# Side-chain substitutions in a minibinder against a Chloroflexota protein

The target was the gamma-butyrobetaine hydroxylase-like N-terminal domain-containing protein from Chloroflexota.

Target sequence: MMNNYLVPVSFLLDEEKRQLILTWSDEHESLHNWETLRWACPCAWCAGEGGQPGMLQSRQSLTSEETTLDNLQPVGRYGLTPIWEDGHKTGIYTFEKLRAMCECDECKKNASQAERYPKR

Starting binder sequence: DMELVRMVERDYREVSRELGVNTITLDYLQQGDIYFFIFRYRNGKGLKKIAILLLPEEMKKNPELRRRRVREAIEKLLN

The predicted pose of the binder on its target:
Amino acid sequence: MMNNYLVPVSFLLDEEKRQLILTWSDEHESLHNWETLRWACPCAWCAGEGGQPGMLQSRQSLTSEETTLDNLQPVGRYGLTPIWEDGHKTGIYTFEKLRAMCECDECKKNASQAERYPKR
Amino acid sequence: DMELVRMVERDYREVSRELGVNTITLDYLQQGDIYFFIFRYRNGKGLKKIAILLLPEEMKKNPELRRRRVREAIEKLLN
């Protein structure tokens, strides 16, 4: 977790692997499986709001359309909105959240040792 | 900013020629002051696309960085 000024400089969508790779300003490449991203959608409908459970909390599985990532759009200078094949586009993922969600082996190792937001 | 678009298109054509590829297409989108350039490559395994987010002021001042970003994008699609 790094602080301040970690911004993506590119994103790669790979249909075969169903993965998103973000390249960041510190040259790290974070890896995000499309299905994992959809399950983590922070919008009020998916994740819930105001004490209401989100619609994804009771689901056992997601459809292909719900987990097919068509595009990403920047939101301000702080986040990205995935555009999904099912038409869903209401989740704003902050750069901080995306960087913390990286599924590469190095990031998974660090998360298990030092929690999601290491003090450094 | 049409100047940035022309610069990136030139880099794209030159890099494509140097790498001997004609299977990658280039588009761009503008959202406010942010430009992102979208390179698409489709093969038998599916579509890959990469978008690079460029700030016009920075890229006009740093043509070598701009060209490197274009080359890296194309190379990632080919790998």

All structures and effects on binding described here were predicted by computation, and none was measured in a laboratory.

## Candidate 1

Changing Arg69 to Ile and Lys76 to Asn, both in the binder's third helix, was predicted to diminish binding greatly. Arg69 had rested against the target's Val9, while Lys76 had hydrogen-bonded to its Thr23 and formed a salt bridge with its Glu29. Neither shorter replacement kept a steady contact, which probably left the helix poorly anchored. The starting sequence remained the working design.

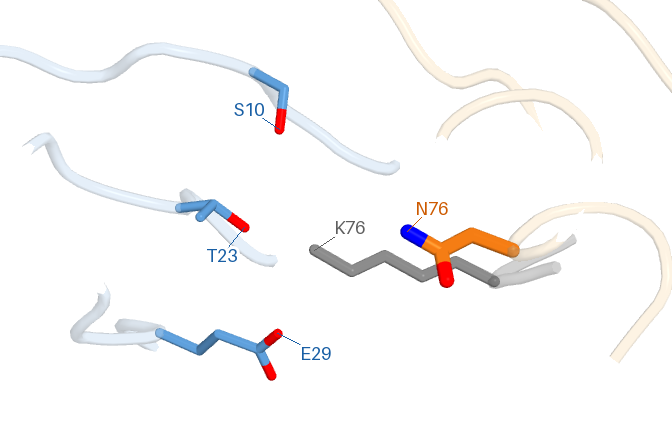
Lys76 to Asn beside target Ser10, Thr23 and Glu29, with the old side chain gray, the new one orange and target residues blue. These views use one predicted model apiece and draw its polar contacts as dashes; only those that persist from model to model count as bonds in the text.

## Candidate 2

Leu47 to Ala, Ile50 to Pro and Ala51 to Asp, all in the binder's third strand, were together predicted to be very harmful. That strand had paired, backbone to backbone, with the target's Val9, Phe11, Leu13 and Glu15. The candidate could not be placed reliably, so its contacts were unknown. Proline may have distorted the strand, and aspartate may have suited the nonpolar ring of target Phe11 poorly.

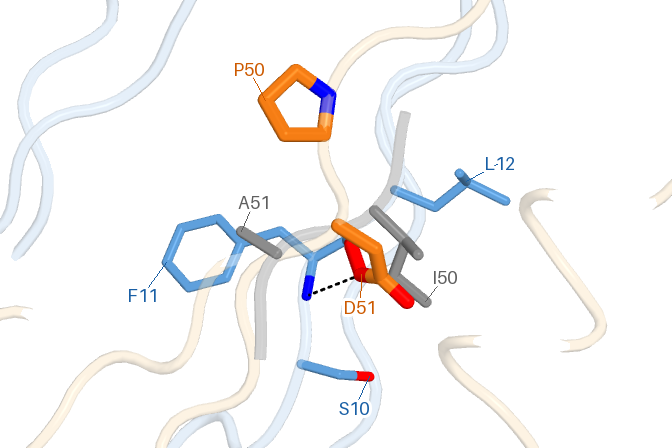
Ala51 to Asp and Ile50 to Pro, with target Ser10, Phe11 and Leu12.

## Candidate 3

With Lys45 to Val, Leu47 to Ile and Lys76 to Tyr, the binder was predicted to bind far more weakly. Loop position 45 let go of the target's Glu16, and Ile47 lost the hydrogen bonds that leucine's backbone had made to target Glu15. Tyr76 exchanged lysine's polar partners for target Leu12. Loosening at the end of the paired strand plausibly contributed.

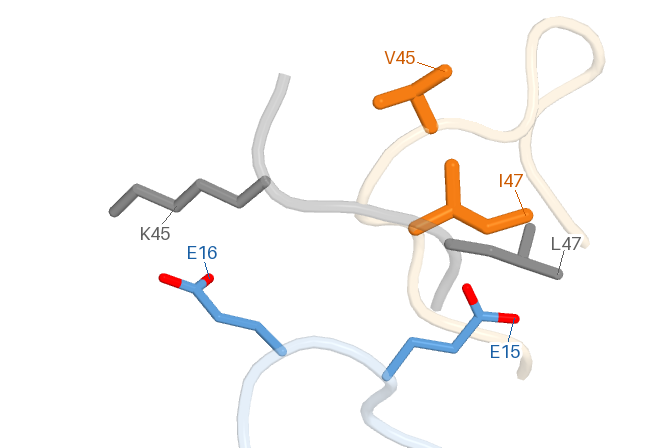
Leu47 to Ile and Lys45 to Val, near target Glu15 and Glu16.

## Candidate 4

Ile50 to Tyr, Ala51 to Leu and Leu77 to Tyr made a binder that was far inferior by the score. Both strand positions kept their contacts, and Tyr50 added a hydrogen bond to the target's Ser10. In the third helix, position 77 lost a faint contact with target Leu12, and Lys76 lost its hydrogen bond to target Thr23. These modest changes did not explain so large a decline.

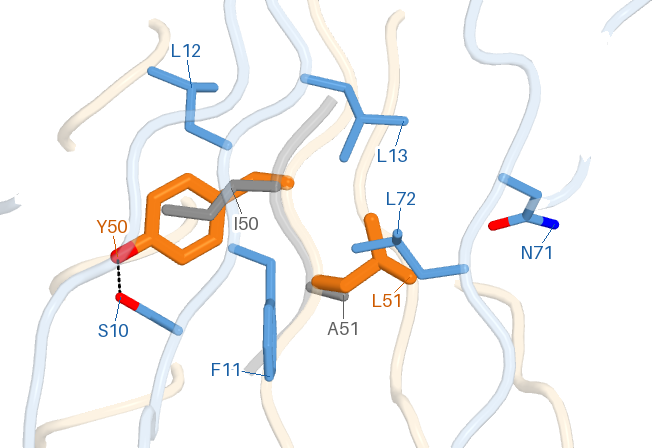
Ala51 to Leu and Ile50 to Tyr, with target Ser10 through Leu13, Asn71 and Leu72.

## Candidate 5

Phe36 to Tyr in the binder's second strand, with Lys76 to Thr in its third helix, was predicted to boost binding. Tyr36 kept phenylalanine's contact with the target's Pro74 and also met its Phe11. Thr76 gave up target Thr23 and Glu29 to lie against Leu12, while the binder's Leu29 and Gln31 closed on target Pro74. Broader nonpolar contact may have outweighed the lost salt bridge, though neither substitution was tested alone. This candidate became the working design.

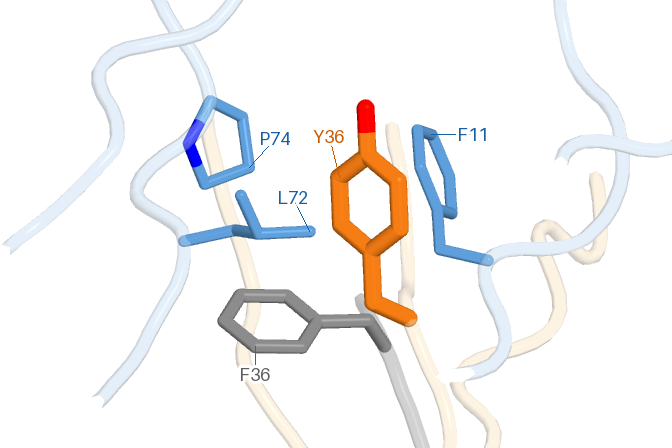
Phe36 to Tyr, with target Phe11, Leu72 and Pro74.

## Candidate 6

The binder substitutions Arg42 to His and Lys49 to Met were predicted to be harmful. In the second strand, the shorter, mostly neutral histidine lost arginine's salt bridge to the target's Glu15. In the third, Met49 stayed paired with target Leu13 and touched Phe11, but lacked the amine that had bonded to the backbone of target Asp70. The added packing apparently did not repay these polar losses.

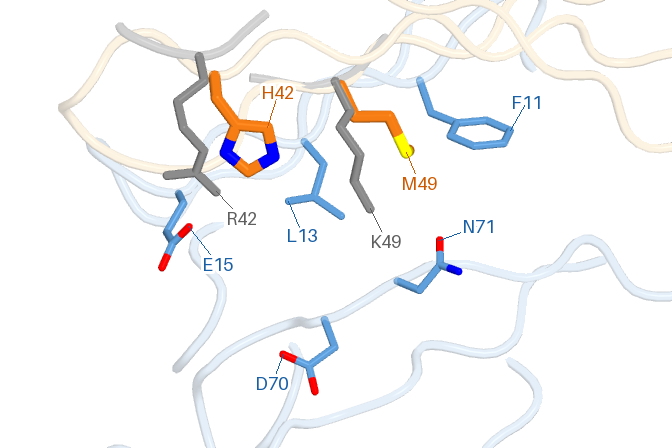
Lys49 to Met and Arg42 to His, with target Phe11, Leu13, Glu15 and Asp70.

## Candidate 7

A binder carrying Asp33 to Lys, Lys49 to Met and Ile52 to Tyr was predicted to bind more weakly. Reversing the charge at loop position 33 removed a salt bridge to the target's Arg77, a likely cost. Met49 traded target Asp70 for Leu72, and Tyr52 settled against target Ser10. The binder's Arg69 also lost the hydrogen bond it made to the backbone of target Val9 in the working design.

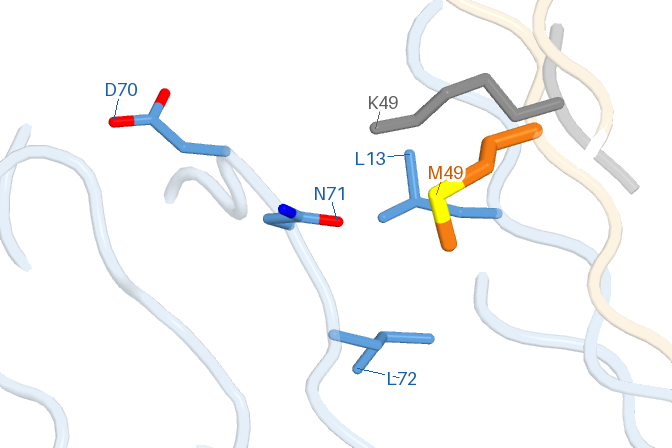
Lys49 to Met, among target Leu13, Asp70, Asn71 and Leu72.

## Candidate 8

Combining Leu47 to His with Lys49 to Met in the binder was predicted to diminish binding. His47 retained a hydrogen bond to the target's Glu15 but lost leucine's packing and backbone pairing there, and Met49 again released target Asp70. Nearby, the binder's Lys45 and Lys48 left target Glu16 and Asp14, suggesting that this end of the strand had frayed.

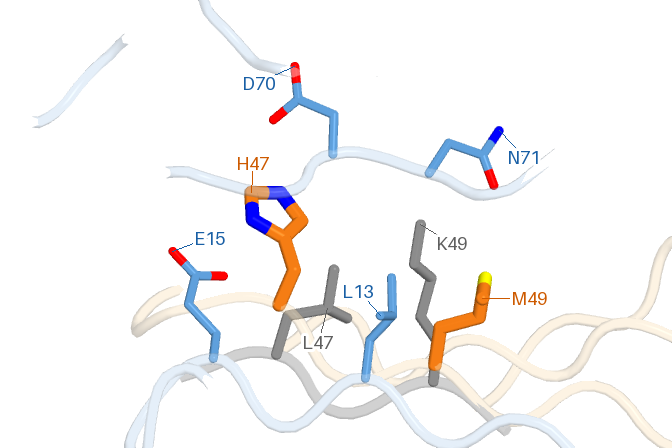
Lys49 to Met and Leu47 to His, with target Leu13, Glu15, Asp70 and Asn71.

## Candidate 9

Lys49 to Val and Arg69 to Gln left the binder inferior by the score. The long, basic side chains had hydrogen-bonded to the target backbone at Asp70 and Val9, respectively, and neither replacement did so. Val49 still paired with target Leu13, but the binder's Ile50 came away from target Ser10 and Leu12. New hydrogen bonds from binder Gln31 and Tyr36 seemed insufficient compensation.

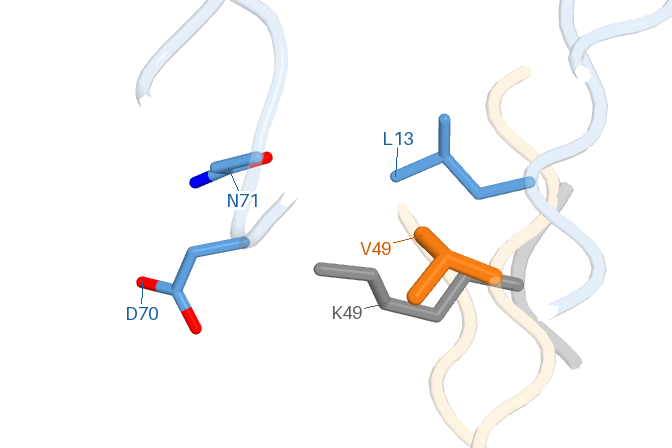
Lys49 to Val, beside target Leu13, Asp70 and Asn71.

## Candidate 10

Together, Ile52 to Glu, Arg69 to Lys and Leu77 to Ala were predicted to diminish binding sharply. The binder sat differently on the target, with Lys69 engaging target Thr23 and Glu29 instead of Val9. Glu52 only grazed the target, much as isoleucine had, and Ala77 lost a slight contact with target Leu12. Lys69's new salt bridge thus belonged to a less favorable overall arrangement.

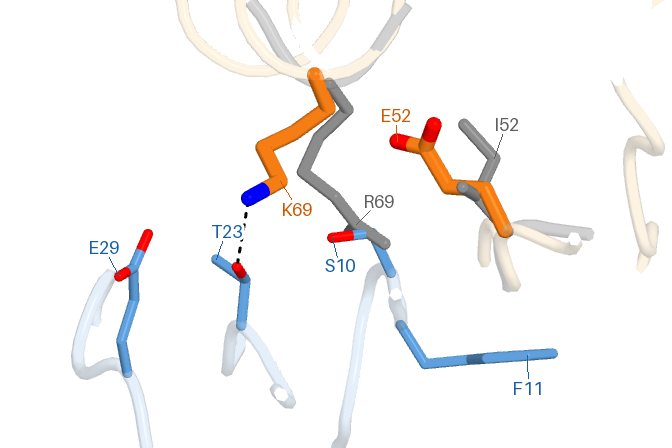
Arg69 to Lys and Ile52 to Glu, with target Ser10, Phe11, Thr23 and Glu29 and the old binder laid onto the new pose.

## Candidate 11

Ile34 to Val and Lys45 to Arg in the binder were predicted to be harmless, leaving binding about the same. Val34, in the second strand, still leaned on the target's Arg77. Arg45 kept its contact with target Glu16 and added a salt bridge, perhaps worth little between loops where water competes for charges. Neither conservative substitution was carried forward.

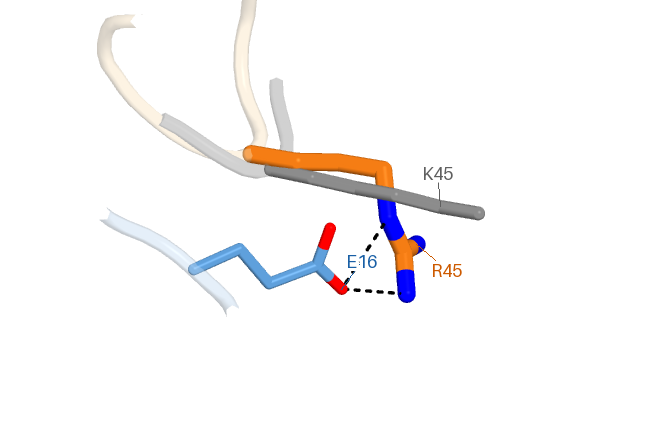
Lys45 to Arg, beside target Glu16.

## Candidate 12

After Ile50 to Lys and Arg69 to Trp, the binder was about equal by the score. Lys50 hydrogen-bonded to the target's Ser10 and still lay against its Leu12, as lysine's long hydrocarbon stem allows. Trp69 lost the bond to target Val9, while binder Lys49 gained a salt bridge to target Asp70. Gains and losses appeared to cancel, and the working design stood.

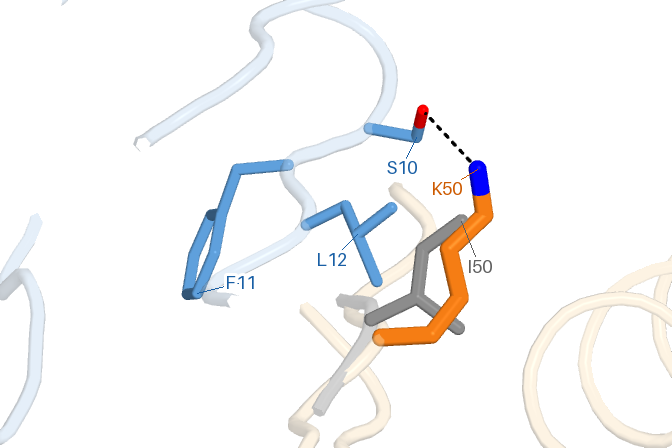
Ile50 to Lys, with target Ser10, Phe11 and Leu12.

## Candidate 13

Returning the binder's Tyr36 to Phe while changing Ile50 to Thr was predicted to be harmful. Phe36 kept the target's Phe11 and Pro74 and added its Leu72, Gln73 and Leu80, yet binder Leu29 and Gln31 each lost an interaction with Pro74. Thr50 bonded to the backbone of target Phe11 but no longer covered Ser10 and Leu12. Either set of losses could have outweighed the ring's wider reach.

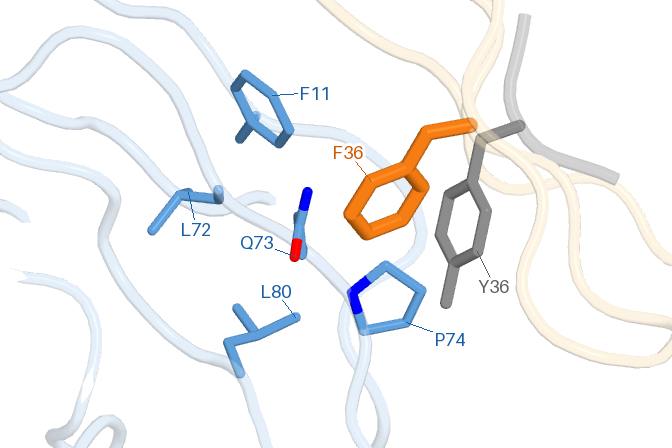
Tyr36 to Phe, among target Phe11, Leu72, Gln73, Pro74 and Leu80.

## Candidate 14

With Leu47 to Phe, Lys49 to Met and Ala51 to Met, the binder was predicted to bind more tightly. These alternating positions shared one face of the third strand, and all kept their backbone pairing. Phe47 newly reached the target's Leu13, Met49 exchanged its Asp70 for Leu72, and Met51 extended beyond its Phe11 to Pro74. Binder Arg40 also gained a hydrogen bond to target Asn71.

A continuous nonpolar face probably suited this surface. Met49 had also appeared in inferior candidates, so it could not take the credit alone. All three substitutions entered the working design.

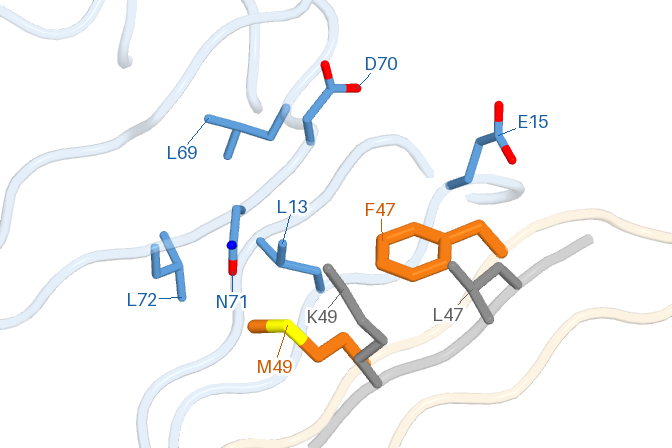
Lys49 to Met and Leu47 to Phe, with target Leu13, Glu15 and Leu69 through Leu72.

## Candidate 15

Ile34 to Glu, Arg40 to Leu and Gly46 to Lys gave a binder that was inferior by the score. Glu34 added a salt bridge to its existing partner, target Arg77, but Leu40 in the second strand could not keep the hydrogen bond to target Asn71. Lys46, like glycine, only brushed the target. Its neighbors Lys45 and Phe47 lost target Glu16 and Leu13, perhaps because the loop relied on glycine's flexibility.

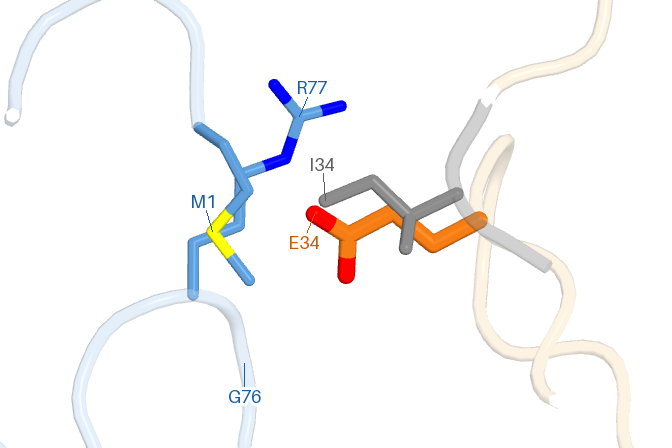
Ile34 to Glu, near target Met1, Gly76 and Arg77.

## Candidate 16

The binder substitutions Ile34 to Gln, Phe47 to Tyr and Ile50 to Val were predicted to be neither helpful nor harmful. Gln34 stayed against the target's Arg77. Tyr47 preserved phenylalanine's contacts, touched target Trp34 and hydrogen-bonded to the backbone of target Leu69. The smaller Val50 held target Leu12 but lost Ser10, possibly offsetting those gains. The working design was unchanged.

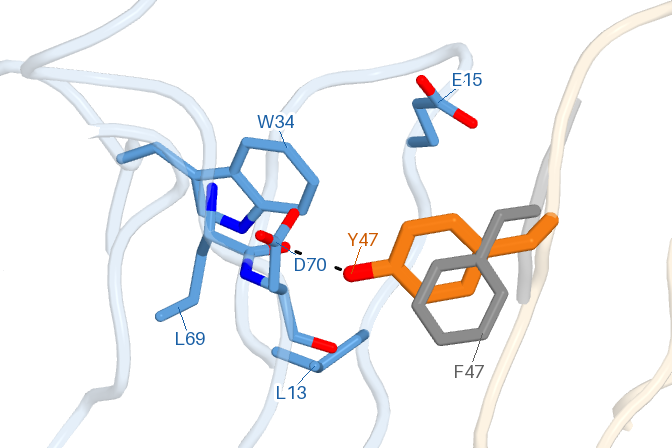
Phe47 to Tyr, with target Leu13, Glu15, Trp34 and Leu69.

## Candidate 17

Changing the binder's Tyr36 to Asp and Met51 to Gly was predicted to diminish binding. Both original side chains had covered the target's Phe11 and Pro74. Asp36 still touched them, but with a charged group, and Gly51 kept only its backbone pairing. Binder Leu29 and Gln31 also lost interactions with target Pro74. Poorer cover of this nonpolar patch was the likely cause.

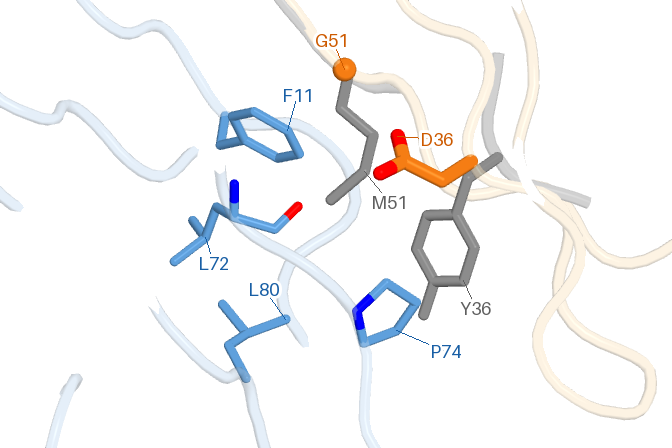
Met51 to Gly and Tyr36 to Asp, with target Phe11, Leu72, Pro74 and Leu80.

## Candidate 18

A binder with Gly32 to Pro, Phe47 to Lys and Met49 to Lys was predicted to bind about as tightly as the working design. Loop position 32 still only skimmed the target's Arg77. Lys47 lost the aromatic packing but kept its backbone pairing with target Glu15, and Lys49 recovered the bond to target Asp70. That bond and new packing by binder Lys48, Met51 and Arg69 may have balanced the loss. The substitutions were not adopted.

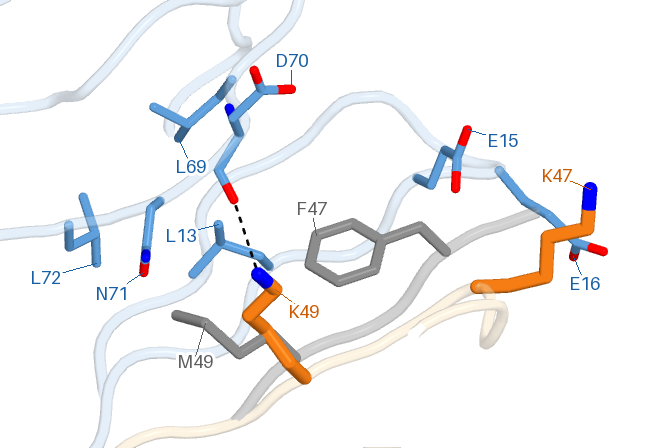
Met49 to Lys and Phe47 to Lys, with target Leu13, Glu15, Asp70 and Leu72.

## The final design and the target's preferences

Candidate 14 was the best design overall and was predicted to bind far more tightly than the start. It carried Phe36 to Tyr, Leu47 to Phe, Lys49 to Met, Ala51 to Met and Lys76 to Thr.

Final binder sequence: DMELVRMVERDYREVSRELGVNTITLDYLQQGDIYYFIFRYRNGKGFKMIMILLLPEEMKKNPELRRRRVREAIETLLN

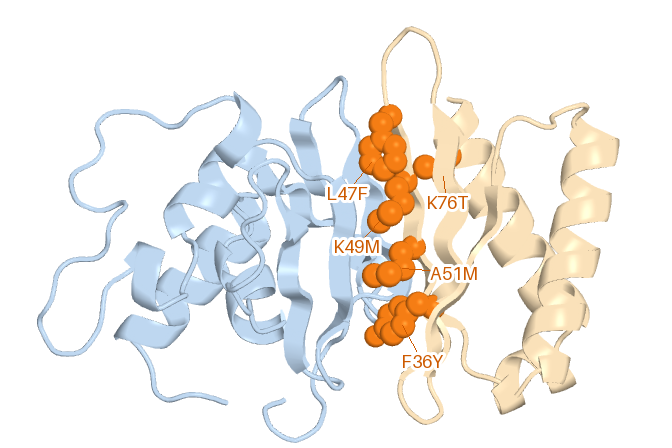
The final complex, with the target pale blue, the binder pale orange and side chains that differ from the start as orange spheres.

The predictions favored a binder strand whose positions 47, 49, 51 and 53 paired with the backbone of target Glu15, Leu13, Phe11 and Val9. Over the target's Phe11, Leu13, Leu72 and Pro74, they favored tyrosine at binder position 36, an aromatic ring at 47 and methionines at 49 and 51, although lysines at 47 and 49 together were tolerated. Target Leu12 was best met by Thr76 and by a side chain at 50 able to pack against it, such as isoleucine, valine or lysine.

Around this core, the favored design kept polar links from binder Gln31, Asp33, Arg40, Arg42 and Arg69 to target Pro74, Arg77, Asn71, Glu15 and Val9, respectively, though not all were indispensable. The predictions argued against proline in the pairing strand, aspartate facing target Phe11, glycine at binder position 51, and residues at 47 that lost their backbone pairing. Because every substitution was tried in combination, these preferences for single positions remained inferences.